Our target was the EngA-type G domain of the GTPase Der from Rhodopseudomonas palustris.

Target sequence: FTLAIIGRPNVGKSTLFNRLVGQKLALVDDAPGVTRDRREGEGRLGDLNFTLIDTAGLDEGPKGSLTARMQEQTETAIELADALLFVFDARAGLTPNDRAFADFARRANKPVVLVANKSEGKSGEIGAMESYALGLGDPVQISAEHGEGMGELYDALRPLLPEPV

Starting binder: QSDLELEAFIALHQRQFDAKVEKVLGRAQKELRETGTQEAAEDVEELKRLLAKSKARLQGNFDEMRAEFEERLRQ

Co-folded model of the target and the binder:
Amino acid sequence: FTLAIIGRPNVGKSTLFNRLVGQKLALVDDAPGVTRDRREGEGRLGDLNFTLIDTAGLDEGPKGSLTARMQEQTETAIELADALLFVFDARAGLTPNDRAFADFARRANKPVVLVANKSEGKSGEIGAMESYALGLGDPVQISAEHGEGMGELYDALRPLLPEPV
Amino acid sequence: QSDLELEAFIALHQRQFDAKVEKVLGRAQKELRETGTQEAAEDVEELKRLLAKSKARLQGNFDEMRAEFEERLRQ
Repeated sequence: FTLAIIGRPNVGKSTLFNRLVGQKLALVDDAPGVTRDRREGEGRLGDLNFTLIDTAGLDEGPKGSLTARMQEQTETAIELADALLFVFDARAGLTPNDRAFADFARRANKPVVLVANKSEGKSGEIGAMESYALGLGDPVQISAEHGEGMGELYDALRPLLPEPV
Repeated sequence: QSDLELEAFIALHQRQFDAKVEKVLGRAQKELRETGTQEAAEDVEELKRLLAKSKARLQGNFDEMRAEFEERLRQ
């Protein structure tokens, strides 16, 4: 089961990726003929196990064509994935790029878990409600940096993954 | 057509937001009725303020979507 993290730069995708993968990182960068456009690893959350893909390295790559490369890599990750984690920054609020990524997610015809990162407490929960404009349903509130909301993330992911053996 | 689809999208997601507001605010008001504490009253007022701010941001996002749609029609 493959899960892709998508979203604009600087919303905390890398932090969430590292938390779900732990200390194990994908060796995709070391494979012959593979670019550094995508990270891949074994993700774990409770008893859930999945392959996790994200494009955090691309978002910090060379100038000039970042938007075109971001779109291409996002579409590639979406195509490879069985479900999507769409991450946005609840503290910063939504940007036009967030809405563009949401359009990609909605068109993918795959399950989407909307994740409001950096949304601590009641203020964060209410602030995250702006995300209804994305048309992706109720957000899951987390703080990837502090490990908060991971139980709610588990509850959102559990029905999407196959039963554990 | 596309304009009607955008307004249907906005109406649907506005309703989802409003339903969440009703649940969140209703829960806090029920707690105030049951406890009657100053803390519960202050929580209701802070919640109303946060909800108003979030509603304004949601409307701003819808307005931006309309503006973006109109810009594409000009091209």

Every structure and outcome here was predicted by computer and judged at the binding interface, and nothing was measured.

## Variant 1

When F9->Q and L47->V were made, the binder's predicted affinity fell steeply. In the starting binder, F9 on the first helix lay against the target's R106 and G135, and L47 on the second met the target's K122 and I126. The variant could not be placed reliably, so we had no new contacts to explain the loss or to pin it on either change.

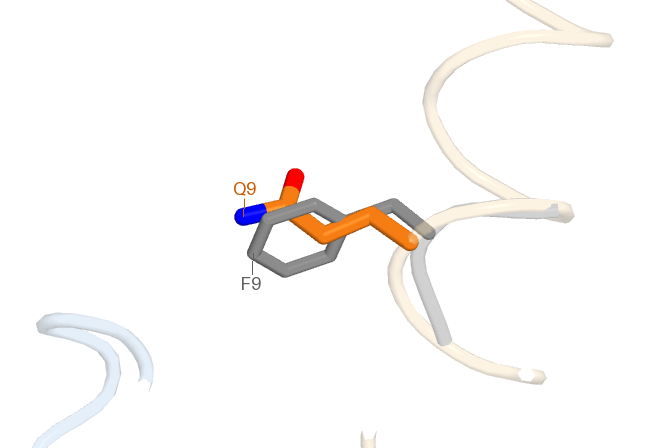
F9->Q, with the old binder laid onto the new pose, the old side chain gray and the new one orange; target residues, blue in the close-ups, were too distant to draw. Here and below, any dashes link polar atoms that lie close in one sampled model; the description keeps to bonds found in a majority of the models.

## Variant 2

The binder bearing H13->A and E64->D was predicted to engage the target far more tightly than the running best, still the starting design. H13 had rested on the target's G135, whereas the small alanine settled against the target's Y132. E64 had formed a salt bridge with the target's R99, which the shorter aspartate scarcely reached. Perhaps less bulk at position 13 let the helix sit more comfortably, though neither change was tested alone. Both were carried forward.

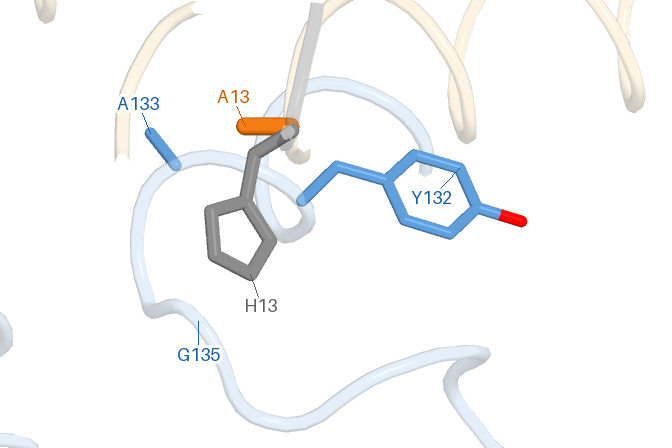
H13->A beside the target's Y132, A133 and G135.

## Variant 3

A quick look at V21->K and L58->K: they seemed to hurt predicted binding badly. V21 had only grazed the target's M129, but L58 had nestled against the target's E130 and A133. No dependable pose emerged. Burying a charge where a leucine used to fit is costly, so that was a plausible cause, although the other lysine could have contributed.

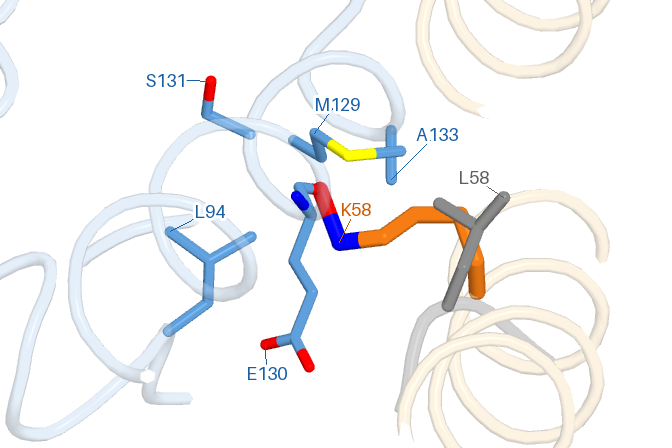
L58->K among the target's L94, M129, E130 and A133.

## Variant 4

With F9->Q, S54->P, N61->Q and F62->M, modelled affinity dropped sharply. The hydrogen bonds from S54 to the target's I126 backbone and from N61 to the target's R99 disappeared. Binder positions 9 and 62 lost steady contact, and new contacts elsewhere suggested a shifted interface. Proline lacks serine's hydroxyl and tends to bend a helix, which made it a suspect without clearing the other changes.

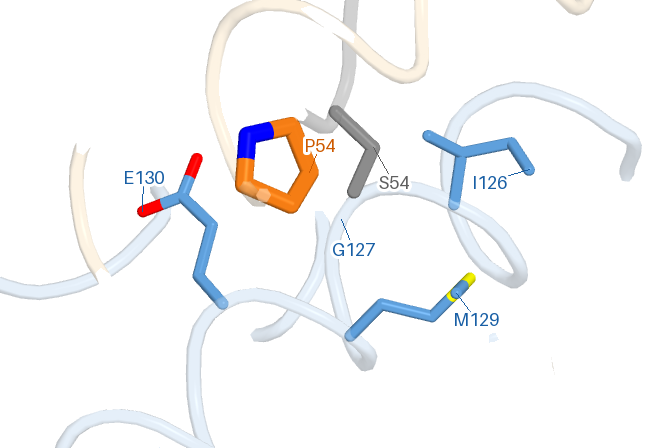
S54->P near the target's I126, G127, M129 and E130.

## Variant 5

The binder carrying Q16->F and D64->Q was expected to hold the target about as tightly as the running best, and was set aside. Phenylalanine leaned on the target's Y132, as glutamine had. Q64 gained a hydrogen bond to the target's R99, while the binder's A13 slipped off Y132. Offering that tyrosine an aromatic neighbour brought no evident reward in this pairing.

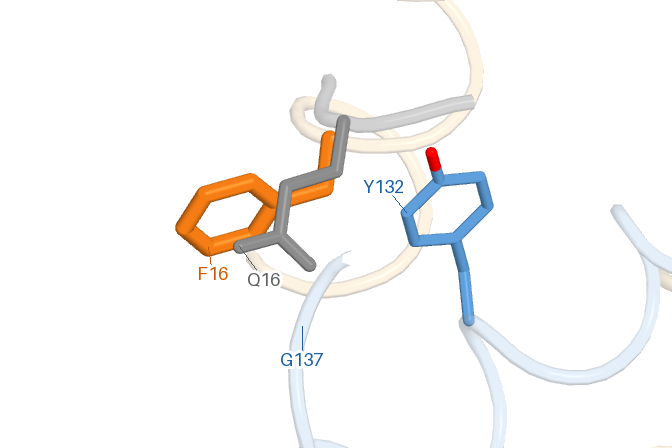
Q16->F with the target's Y132 and G137.

## Variant 6

Next, F9->H and A67->E: these seemed binding-neutral in the prediction and were not kept. F9 had covered the target's R106, A133 and G135, whereas histidine hydrogen-bonded to the A133 backbone. Position 67 made no lasting contact in either form. A polar bond may have stood in for the lost packing, though the binder's R27 also gained a salt bridge to the target's E125.

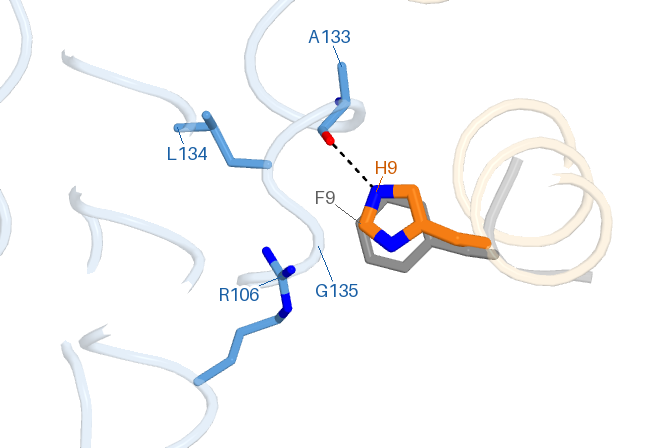
F9->H beside the target's R106, A133, L134 and G135.

## Variant 7

When D3->E, F9->A, S54->A and N61->H were made, computed affinity was roughly preserved, and the running best stood. The alanines gave up F9's packing and S54's hydrogen bond. H61 bonded to the target's E130, where asparagine had bonded to R99, and position 3 stayed out of contact. New contacts from the binder's first helix to the target's E125 and I126 may have offset the losses.

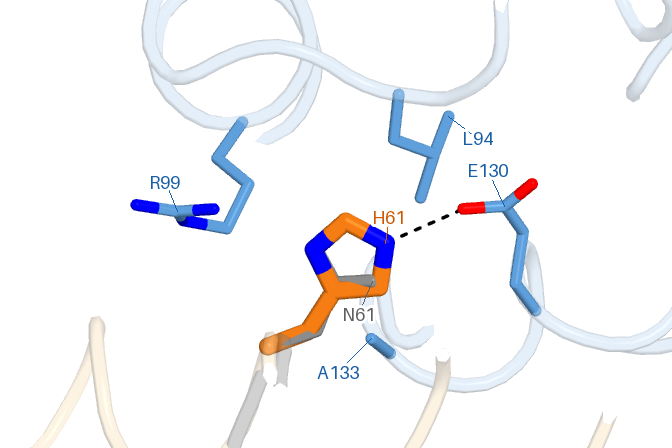
N61->H among the target's L94, R99, E130 and A133.

## Variant 8

The binder bearing F9->Q and V21->A was predicted to engage the target slightly more tightly than the running best, and replaced it. Glutamine traded the ring's packing for a hydrogen bond to the target's A133 backbone, while position 21 still just brushed the target's M129. The binder's K20 and R27 gained contacts with the target's E125, and its V24 with the target's I126. So Q9, part of a heavy loss in variant 1, was acceptable in different company.

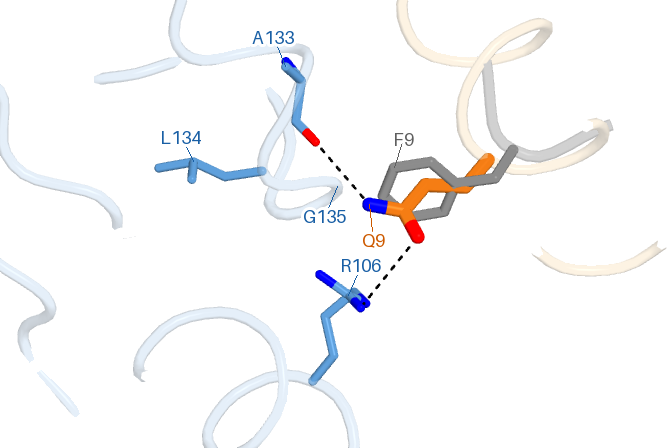
F9->Q alongside the target's R106, A133, L134 and G135.

## Variant 9

Now F17->R, K20->W, L50->Y and E68->V: together they appeared to damage modelled binding severely. F17 and K20 had lain across the target's M129 and Y132, and L50 against its S123 and I126. K20 and E68 had also paired with the target's E125 and R99, respectively. Adding charge and bulk to a hydrophobic patch while removing salt bridges could all have mattered, but no trustworthy pose remained to inspect.

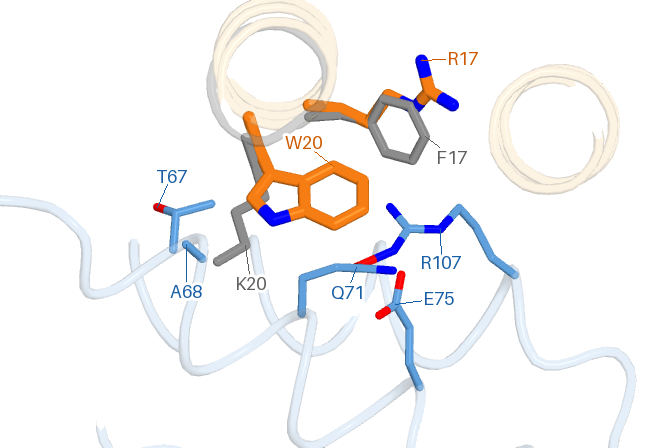
K20->W and F17->R, with the old binder laid onto the new pose, near the target's T67, A68, Q71, E75 and R107.

## Variant 10

With Q9->W, L47->I, S54->L and L58->M, predicted affinity plunged, and the binder's placement became uncertain. Q9 and S54 had hydrogen-bonded to the target's backbone at A133 and I126, with L58 and L47 tucked against those same residues. Since alanines at 9 and 54 had been tolerated, crowding seemed likelier than lost hydrogen bonds alone, though reshaping the leucines may also have hurt.

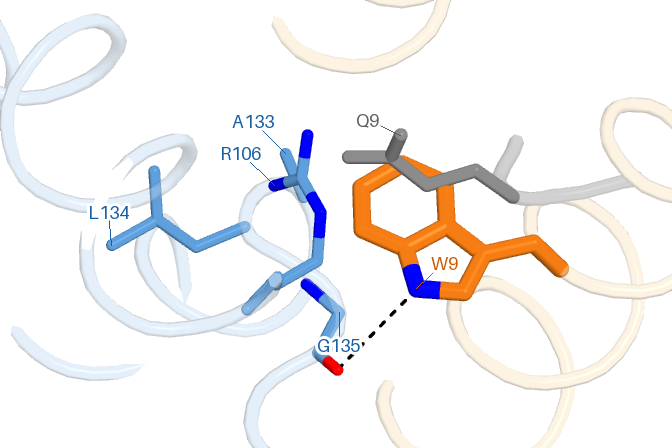
Q9->W near the target's R106, A133, L134 and G135.

## Variant 11

The binder with Q1->M and L4->A was computed to bind about as tightly as the running best, which stayed in place. Q1 had skimmed the target's R107, methionine skimmed both R106 and R107, and position 4 held no steady contact. Some contacts shifted farther along the binder, but its tip seemed to contribute little.

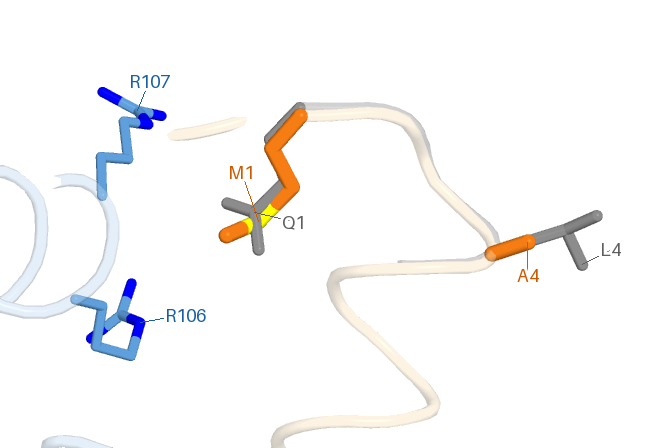
Q1->M and L4->A with the target's R106 and R107.

## Variant 12

A quick pass on K20->Q and F62->L: they seemed neutral for predicted binding and were left behind. Glutamine kept lysine's contact with the target's M129 but lost Y132 and the salt bridge to E125. Leucine sat on the target's A133 as phenylalanine had. Apparently neither that charge nor that ring was essential here.

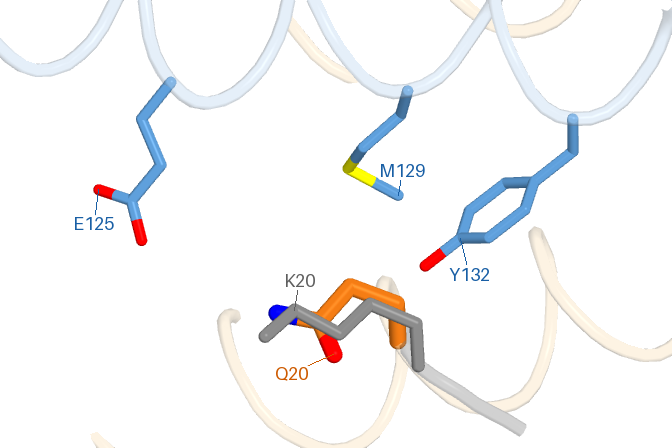
K20->Q facing the target's E125, M129 and Y132.

## Variant 13

When V24->I and E68->D were made, expected affinity held about level, and neither was kept. Position 24 moved from the target's I126 to E125, and the binder's R27 lost its salt bridge there. The shorter D68 hardly reached the target's R99, glutamate's former partner. Exposed salt bridges compete with water, which may be why these seemed dispensable.

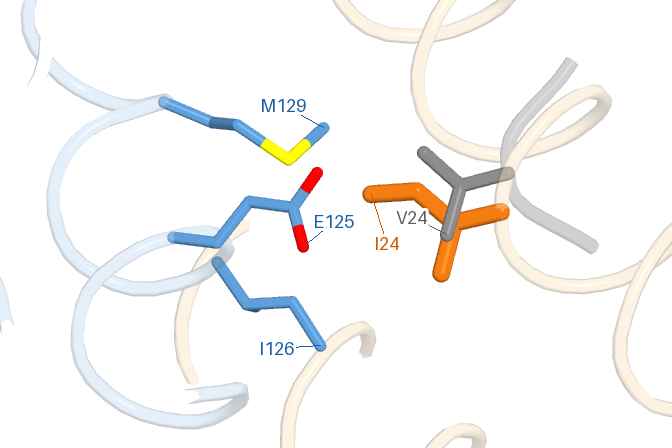
V24->I beside the target's E125, I126 and M129.

## Variant 14

The binder bearing R57->W and E68->Y was predicted to engage the target far less tightly than the running best. Tryptophan spread over the target's L94, E130 and A133 but could not replace arginine's salt bridge to E130. Y68 let go of the target's R99, and the binder's Q9 and K20 lost their polar bonds too. Because variant 13 had tolerated losing the bridge at 68, suspicion leaned toward position 57, although the bulky tyrosine could have shared the blame.

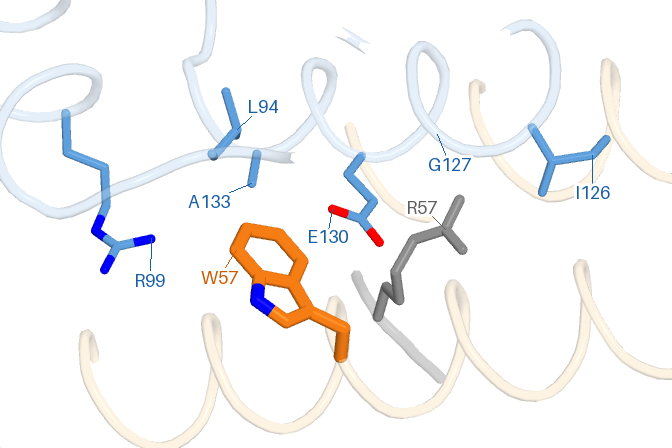
R57->W among the target's L94, R99, I126, E130 and A133.

## Variant 15

Turning to Q9->H and A67->E: modelled binding seemed about the same, so the running best remained. Histidine kept glutamine's hydrogen bond to the target's A133 backbone, and position 67 again found no regular partner. Both glutamine and histidine can donate a hydrogen bond, which probably let one substitute for the other.

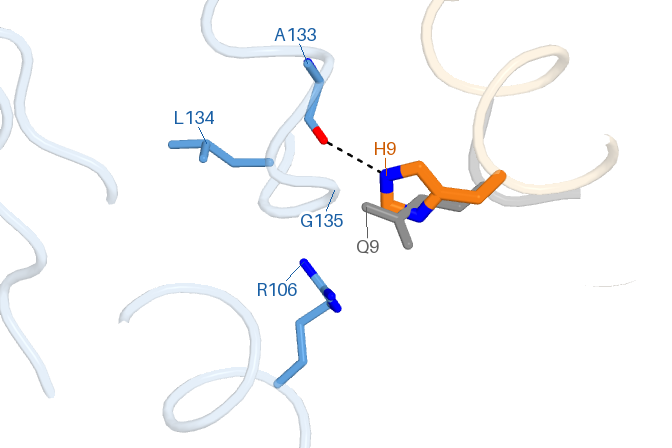
Q9->H next to the target's R106, A133, L134 and G135.

## Variant 16

With Q1->M, D3->R, L47->V and F62->L, predicted affinity climbed slightly, and all four were carried forward. M1 only brushed the target, and position 3 still lacked steady contact. The smaller V47 retained the target's K122 and I126, and L62 retained its A133. The binder's L58 and M65 newly reached the target's Y132 and A133, respectively, suggesting subtle repacking that no single change could claim. Notice that both changes from variant 1 were now present; the contacts did not explain their earlier failure.

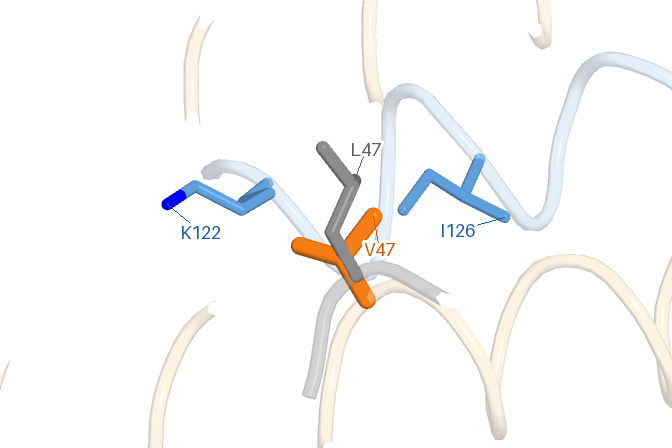
L47->V against the target's K122 and I126.

## Variant 17

The binder carrying Q9->H and K20->R was expected to bind about as tightly as the running best, and was not adopted. Histidine preserved the hydrogen bond to the target's A133 backbone. Arginine, like lysine, paired with the target's E125 while lying along M129 and Y132. Similar chemistry apparently did a similar job.

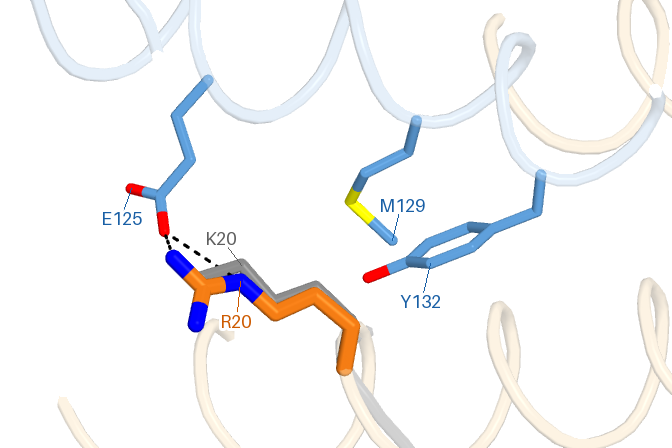
K20->R with the target's E125, M129 and Y132.

## Variant 18

A quick look at N61->I and M65->Y: they seemed to hurt predicted binding. Isoleucine touched the target's L94, E130 and A133 but could not make asparagine's hydrogen bonds to R99 and E130. Tyrosine kept methionine's contact with the target's R99 and lost A133, while the salt bridge to R99 passed from the binder's E68 to D64. Unsatisfied polar groups or crowding by the ring could have explained the decline.

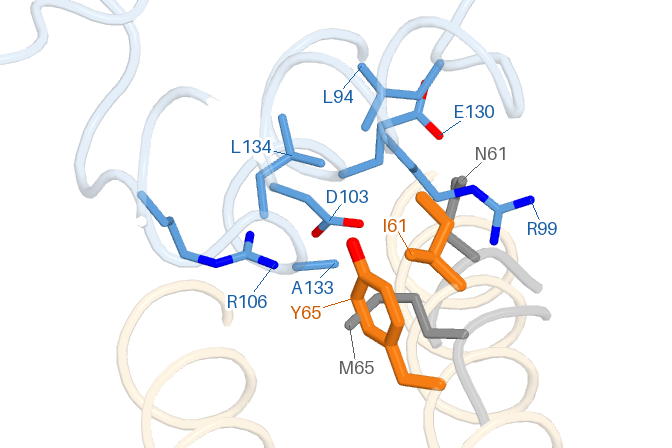
N61->I and M65->Y near the target's L94, R99, D103, E130 and A133.

## What this target wanted

The overall best was variant 16, predicted to bind far better than the start. It carried Q1->M, D3->R, F9->Q, H13->A, V21->A, L47->V, F62->L and E64->D.

Final binder: MSRLELEAQIALAQRQFDAKAEKVLGRAQKELRETGTQEAAEDVEEVKRLLAKSKARLQGNLDDMRAEFEERLRQ

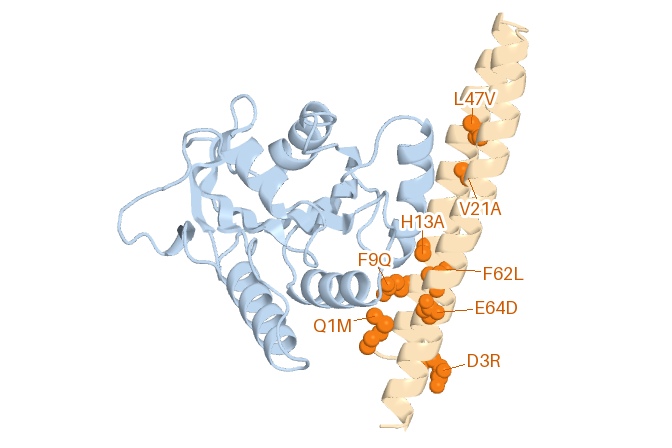
The final complex, with the target pale blue, the binder pale orange and side chains differing from the start as orange spheres.

The predictions favored a hydrophobic binder face over the target's I126, M129, Y132 and A133, supplied by F17, V24, V47, L50, L51, L58, L62 and M65. Modest side chains sufficed at 47 and 62, and the largest gain came with alanine at 13 and aspartate at 64 together.

Around that face, they favored polar partners: a hydrogen-bond donor at binder position 9 for the target's A133 backbone, arginine at 57 for its E130, and asparagine or histidine at 61 near its R99 and E130. The binder's S54 hydrogen bond and its salt bridges from K20, R27 and E68 looked more negotiable.

They disfavored variants that put charge at 17 or 58, proline or leucine at 54, large rings at 57 and 68, or isoleucine at 61 with tyrosine at 65. Each warning came from changes made together, and as positions 9 and 47 showed, the same change could fare very differently depending on the rest of the binder.